Side-chain replacements in a nanobody against TsaE

The target is the tRNA threonylcarbamoyladenosine biosynthesis protein TsaE from a Bacteroidota bacterium.

Target sequence: MVFKVVDLEQSFPLMMDYLLSQDQQKNIYLLKGDLGSGKTTFVKEFVQYLGGEGVHVDSPTFSIVNTYDFTGKIIHHFDLYRLESLEEIEDIGFMEYIDSGNTCFIEWPEKIAEFLPIERVVHIGITVSLNECREYSFS

Starting nanobody, numbered sequentially rather than by an antibody scheme: QVQLQESGGGLVQAGGSLRLSCAVSGIIFSEVNVYWYRQAPGKQRELVAIISKNGVIMYADSAKGRFTISRDNTKNTVYLQMDNLKPEDTAVYYCNAVRKRTFYWGQGTQVTVSS

Backbone model:
Amino acid sequence: MVFKVVDLEQSFPLMMDYLLSQDQQKNIYLLKGDLGSGKTTFVKEFVQYLGGEGVHVDSPTFSIVNTYDFTGKIIHHFDLYRLESLEEIEDIGFMEYIDSGNTCFIEWPEKIAEFLPIERVVHIGITVSLNECREYSFS
Amino acid sequence: QVQLQESGGGLVQAGGSLRLSCAVSGIIFSEVNVYWYRQAPGKQRELVAIISKNGVIMYADSAKGRFTISRDNTKNTVYLQMDNLKPEDTAVYYCNAVRKRTFYWGQGTQVTVSS
């Protein structure tokens, strides 16, 4: 499914409702897009949508993982850009987070995507056009 | 009690047209976003079209150019006009109304397109 977004404020609730209408096992979100495409913004909007309006959502580029705990929900937010190998990813305890069953957002997931439980995975592609419109693909 | 009633399905020959209706009651219609989905036998449910409470419209690629979603707030009804129908459009069509993260589903209406 591809959403072409002109007005982000009006379109995000529609995309979130679409995403949450999926199989409830689907809770590992793989974010693919260039730097500045809006991957972290997507996580922020998702957290706000679930009632986390007071939660500070930042890029985990340096922390590698941020955990958001709000309204009885736990979300793990990864940025794997700076990790060069599967060994480094294993060293941060990545599979323990996956095995927790909590919702996970993973930016730059290319090195680990094939090792994840396929029944939980949604692929999210974010593309920015020349007119600052965004396209969101879900698969 | 929130109720969604789909209607307008049926049997049609390829190249024909149908208009589906989703009548919504028991909820403030001006506050709902409405999604049309379809599900063919043995396939996953797929999105067809969206119309928001604010008039934002989105279509799946399979629907673009052939299907038109609209809403009539005086009748609390959302329509899906389906033109140039193909056998691949054969499915049960469901409307889904969403308000404040609560999802309401209709029972569906069968659309069958013969070759």

All structures and binding effects here are computed, not measured.

Step 1. The starting nanobody is the first parent sequence, and its CDR2 residue Met58 rests against target Phe3 and Ser11. What is the effect of Met58→Phe on modelled binding?

Prediction: Positive. Phe58 keeps both contacts and adds target Leu14, although binder Leu47 loses target Phe3. The ring probably covers this hydrophobic patch more fully. Phe58 joins the parent sequence.

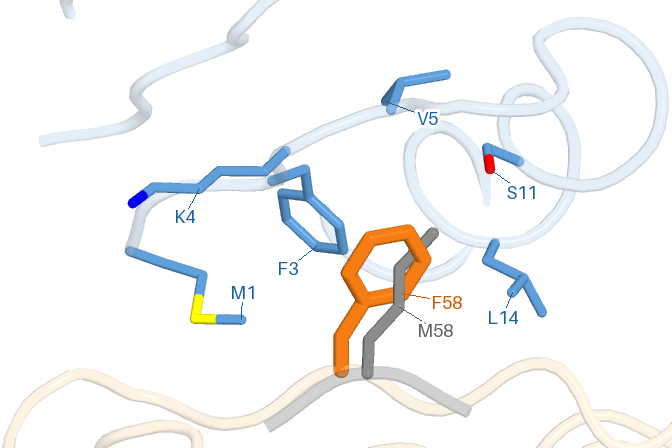
Met58→Phe near target Phe3, Ser11 and Leu14, with the old side chain gray, the new one orange and target residues blue. The close-ups each come from a single predicted structure, whose polar contacts are dashed; the text goes by what most predictions agree on, which may be fewer bonds.

Step 2. Val56, in CDR2, lies against target Gln10 and Leu14. Does Val56→Glu reduce predicted affinity?

Prediction: Yes, sharply. Glu56 only grazes the target, while binder Ile50 loses target Leu14 and binder Phe58 loses target Ser11. A carboxylate is probably poorly suited to the nonpolar surface of Leu14. Val56 stays.

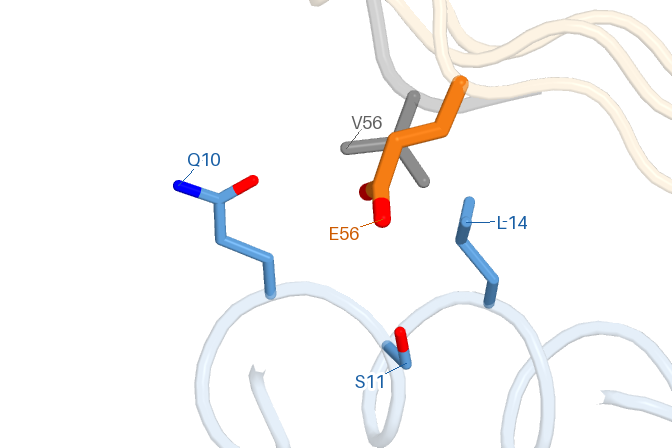
Val56→Glu beside target Gln10, Ser11 and Leu14.

Step 3. Binder Tyr35 contacts target Leu14, Asp17 and Tyr18 and hydrogen-bonds to the Leu14 backbone. Binder Ile50 meets target Phe3 and Leu14, Tyr59 brushes target Met1, and Val98 touches target Asp17. How do Tyr35→Phe, Ile50→Leu, Tyr59→Phe and Val98→Pro together alter recognition?

Prediction: Recognition worsens greatly, and the parent sequence stands. The packing partners persist, but Phe35 lacks the hydroxyl for the hydrogen bond. That loss may contribute, though no replacement is tested alone.

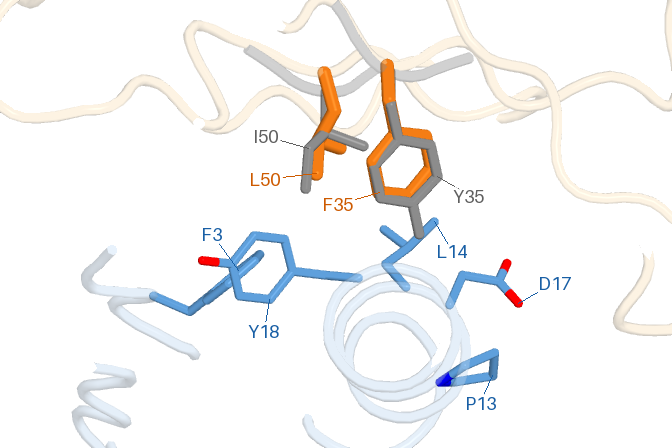
Tyr35→Phe and Ile50→Leu with target Phe3, Leu14, Asp17 and Tyr18.

Step 4. Binder Asn33 touches target Leu14, and binder Phe103 covers target Asp17, Leu20 and Ser21; binder Tyr35 and Ile50 sit as before. Do Asn33→Asp, Tyr35→Phe, Ile50→Val and Phe103→Leu damage modelled binding?

Prediction: They do; binding suffers badly, and none is kept. Asp33 brings a negative charge near target Asp17, Phe35 loses the hydrogen bond, Val50 no longer reaches target Phe3, and Leu103 retains only target Ser21. Repulsion and lost contacts may both contribute.

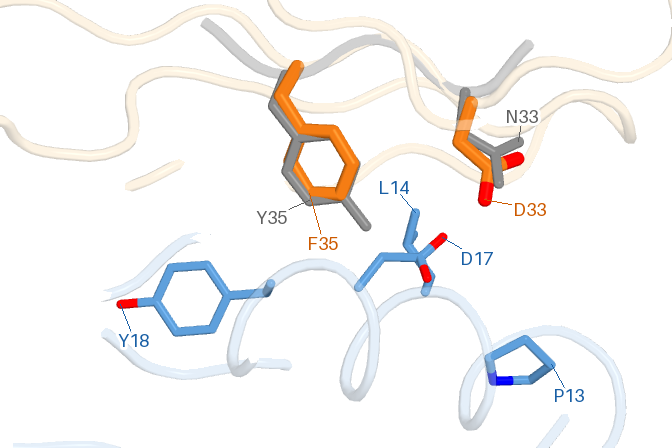
Tyr35→Phe and Asn33→Asp near target Leu14, Asp17 and Tyr18.

Step 5. The small CDR2 residue Ser52 sits against target Leu14. What does Ser52→Met do to computed binding?

Prediction: The effect is strongly negative. The nanobody cannot be placed reliably, so its new contacts are unknown. Methionine may be too long for the space beside the target helix. Ser52 remains.

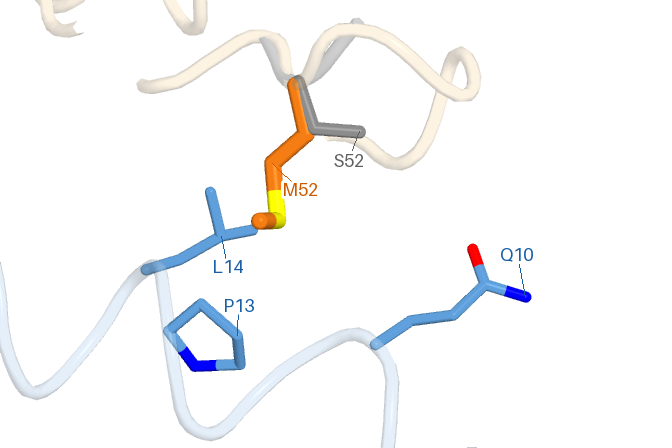
Ser52→Met overlaid on the parent's pose, with target Gln10, Pro13 and Leu14.

Step 6. At the same contact with target Leu14, does Ser52→Leu reduce the binder's expected affinity?

Prediction: Yes, greatly, and serine is retained. Again no dependable arrangement emerges. Two leucines could pair well chemically, which suggests that the difficulty is lack of room.

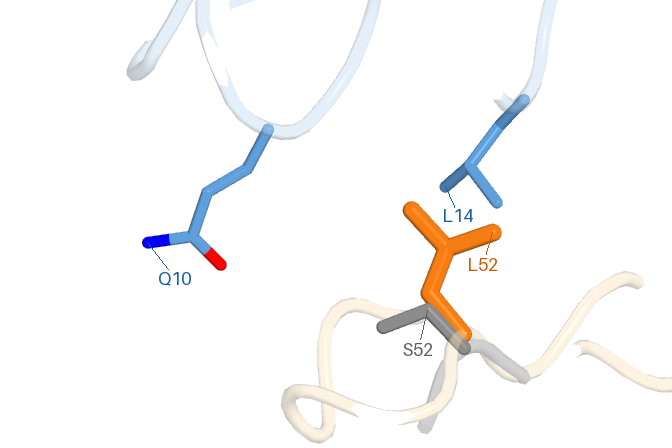
Ser52→Leu overlaid on the parent's pose, with target Gln10 and Leu14.

Step 7. Arg101, in CDR3, leans on target Tyr49 and hydrogen-bonds to its backbone. How does Arg101→Asn alter recognition?

Prediction: Recognition becomes much worse, so Arg101 stays. Asn101 keeps both interactions and even adds a hydrogen bond to Tyr49. Binder Tyr35 gains one to target Asp17 but loses its packing with target Tyr18. Extra hydrogen bonds are no guarantee of improvement, and these contacts leave the decline unexplained.

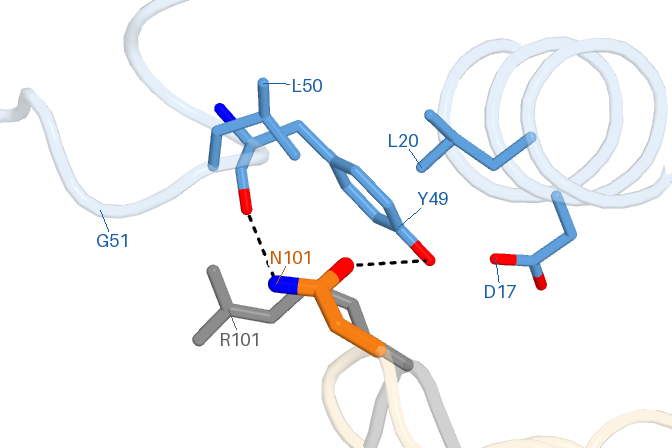
Arg101→Asn near target Asp17 and Tyr49.

Step 8. Binder Arg101 still holds target Tyr49 through packing and a hydrogen bond. Does Arg101→Val damage modelled binding?

Prediction: It does, severely, and valine is dropped. Val101 touches Tyr49 without the hydrogen bond. Binder Tyr35 trades packing against target Leu14 and Tyr18 for a bond to target Asp17, suggesting that the disturbance spreads beyond CDR3.

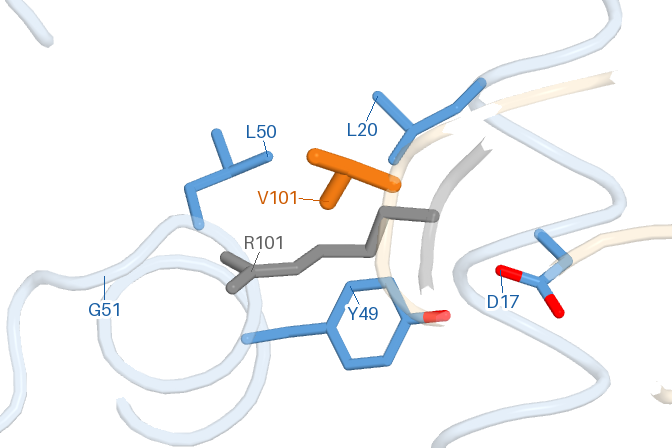
Arg101→Val near target Asp17, Leu20 and Tyr49.

Step 9. What is the effect on computed binding of Arg101→Pro, at that same contact with target Tyr49?

Prediction: Neutral, or nearly so, and the parent sequence is unchanged. Pro101 has no lasting target contact, but binder Lys100 takes over both the packing and the backbone bond at Tyr49. Proline may reshape the loop so that its neighbour compensates, even though binder Tyr35 and Tyr37 lose their packing with target Tyr18.

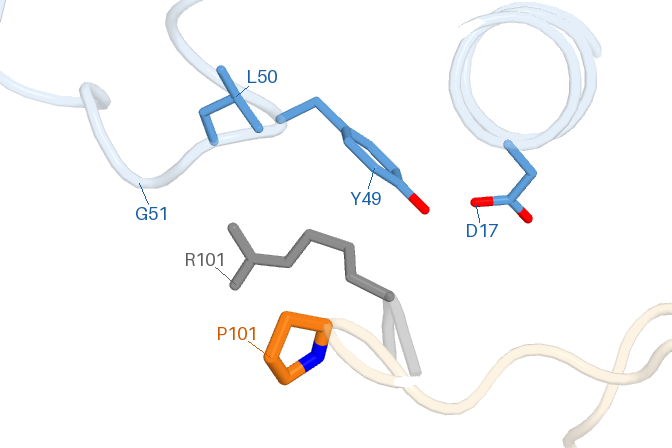
Arg101→Pro with target Tyr49, Leu50 and Gly51.

Step 10. Starting again from binder Arg101 bonded to target Tyr49, does Arg101→Ile reduce predicted affinity?

Prediction: Yes, by a wide margin, so it is not kept. Like valine, Ile101 touches Tyr49 without bonding to it. Binder Tyr35 bonds to target Asp17 but loses its hold on target Leu14 and Tyr18. Branching close to the backbone may suit this loop poorly.

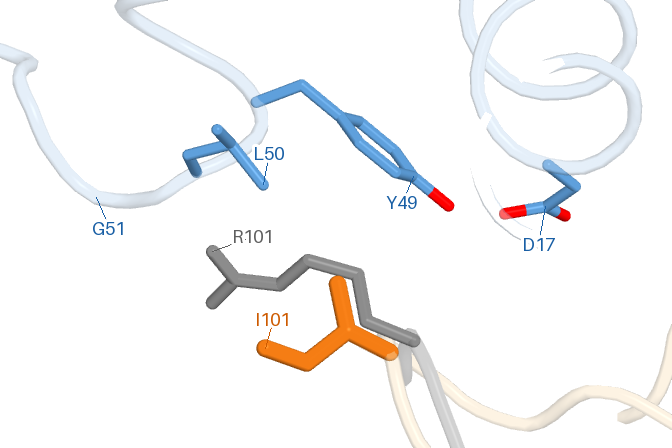
Arg101→Ile near target Asp17 and Tyr49.

Step 11. Phe103, in CDR3, spans target Asp17, Leu20 and Ser21. How does Phe103→His alter recognition?

Prediction: Recognition improves, and His103 enters the parent sequence. It packs only against Asp17, and binder Tyr35 and Ile50 lose packing with target Leu14. A polar ring may be a better neighbour for the aspartate, though the contacts alone do not explain the gain.

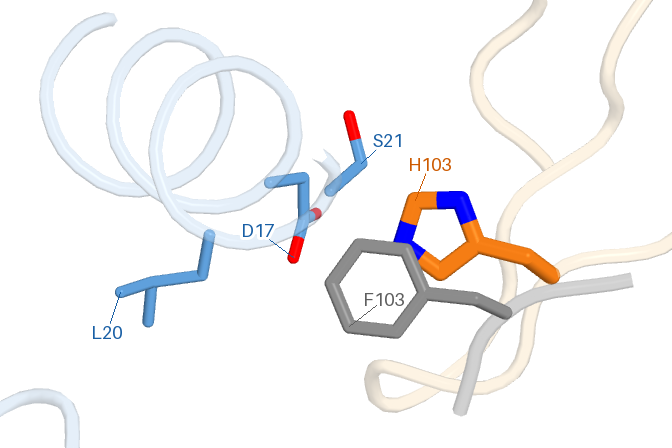
Phe103→His beside target Asp17, Leu20 and Ser21.

Step 12. Binder Ser52 still adjoins target Leu14. Does Ser52→Tyr damage modelled binding?

Prediction: It does; binding suffers heavily, and serine stays. No trustworthy placement is found, consistent with a bulky ring crowding a tight site.

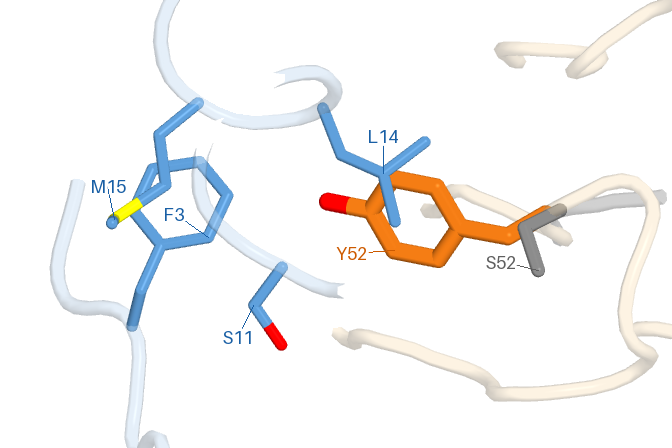
Ser52→Tyr overlaid on the parent's pose, with target Phe3, Ser11, Leu14 and Met15.

Step 13. Binder Ile28, Gly55 and Lys100 have no persistent target contacts, while Arg101 now simply rests on target Tyr49. What is the joint effect of Ile28→Thr, Gly55→Leu, Lys100→Asp and Arg101→Gln on computed binding?

Prediction: Positive, and all four are carried forward. Gln101 packs against Tyr49 and hydrogen-bonds to its backbone; the other three still make no steady contact. Glutamine may offer suitable reach and polarity, but its share of the gain cannot be separated.

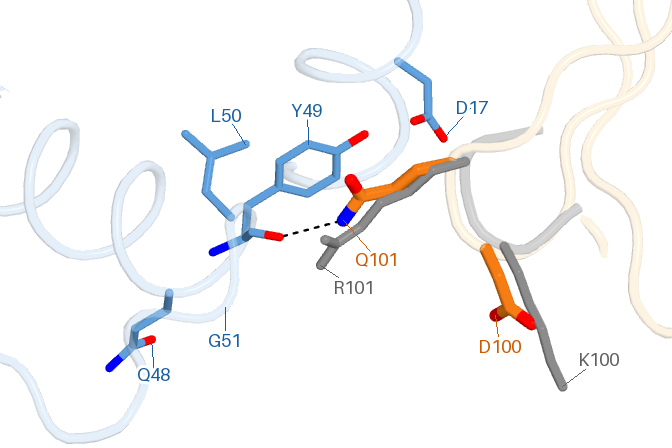
Arg101→Gln and Lys100→Asp near target Gln48 and Tyr49.

Step 14. Binder Ser52 remains against target Leu14. Does Ser52→Gly reduce expected affinity?

Prediction: No, it leaves it about as is, and the parent sequence keeps serine. Gly52 scarcely reaches Leu14, but binder Ile50 regains that contact, Asn54 bonds to the target Gln10 backbone, and Phe58 reaches target Val5. Binder Tyr37 and Arg45 lose their bonds to target Ser21, so gains and losses may cancel.

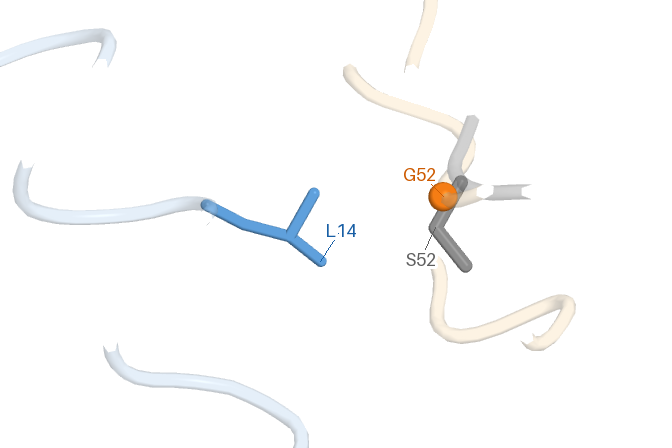
Ser52→Gly beside target Leu14.

Step 15. Binder Tyr35, Val56 and Phe58 surround target Leu14, and binder Tyr59 skims target Met1. How do Tyr35→Gln, Val56→Glu, Phe58→Lys and Tyr59→His alter recognition?

Prediction: Recognition worsens drastically, and none is adopted. The complex is too uncertain to assign contacts. Polar and charged groups probably spoil the hydrophobic patch, and Val56→Glu was already very costly alone.

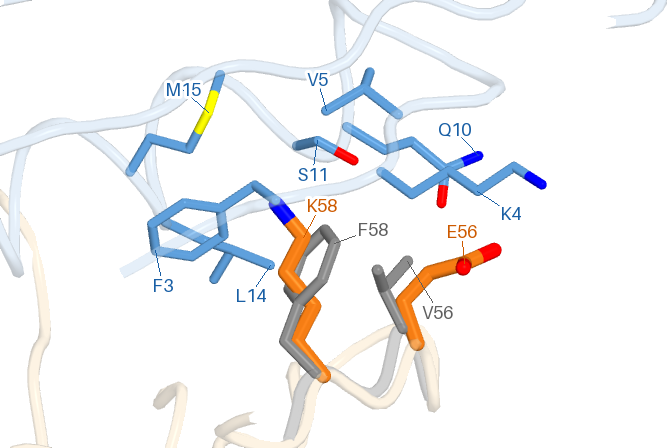
Phe58→Lys and Val56→Glu overlaid on the parent's pose, with target Phe3, Gln10, Ser11 and Leu14.

Step 16. Where binder Ser52 meets target Leu14, does Ser52→Arg damage modelled binding?

Prediction: It does, greatly, and serine is kept. The nanobody again has no reliable position. Aliphatic, aromatic and charged replacements all fare alike here, pointing to size as the likely cause.

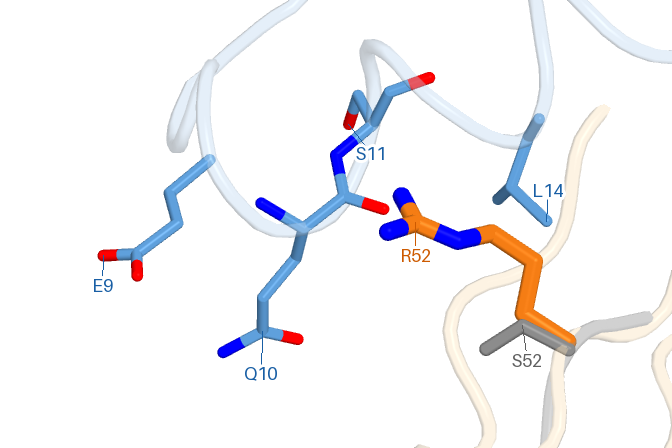
Ser52→Arg overlaid on the parent's pose, with target Glu9, Gln10, Ser11 and Leu14.

Step 17. Binder Val56 touches target Gln10 and Leu14, Gln101 bonds to target Tyr49, His103 meets target Asp17, and Asp100 has no stable partner. What is the effect on computed binding of Val56→Ile with the reversions Asp100→Lys, Gln101→Arg and His103→Phe?

Prediction: Negative, so the parent sequence stands. Contacts at positions 56, 100 and 101 are unchanged, and Phe103 regains target Leu20 and Ser21. The decline fits the earlier preference for histidine, though any of the four could contribute.

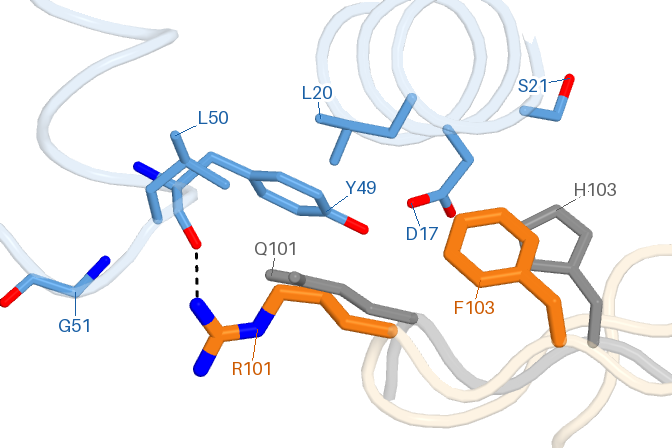
Gln101→Arg and His103→Phe with target Asp17, Leu20, Ser21 and Tyr49.

The best design comes from step 13 and is predicted to bind far better than the start. It carries Ile28→Thr, Gly55→Leu, Met58→Phe, Lys100→Asp, Arg101→Gln and Phe103→His.

Final sequence: QVQLQESGGGLVQAGGSLRLSCAVSGITFSEVNVYWYRQAPGKQRELVAIISKNLVIFYADSAKGRFTISRDNTKNTVYLQMDNLKPEDTAVYYCNAVRDQTHYWGQGTQVTVSS

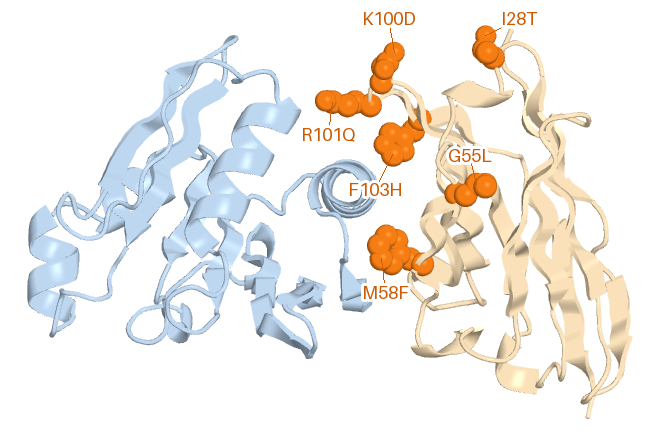
The final complex, with the target pale blue, the binder pale orange and side chains that differ from the start as orange spheres.

The predictions favor a largely hydrophobic cover over target Phe3 and Leu14, formed by binder Phe58, Val56 and Ile50, with a residue as small as serine or glycine at 52. Binder Tyr35 hydrogen-bonds to the target Leu14 backbone and seems worth keeping, although it is only replaced in combinations. Framework Tyr37, Arg45 and Leu47, never varied, extend the interface across target Met1, Tyr18 and Ser21.

In CDR3, the predictions favor histidine over phenylalanine at 103, beside target Asp17, and a long polar residue such as glutamine or arginine at 101, facing target Tyr49. Proline is tolerated there with Lys100 next door. They disfavor bulk at 52, glutamate at 56, and asparagine, valine or isoleucine at 101. Less certainly, they argue against a charge at 58 or an acid at 33, near target Asp17.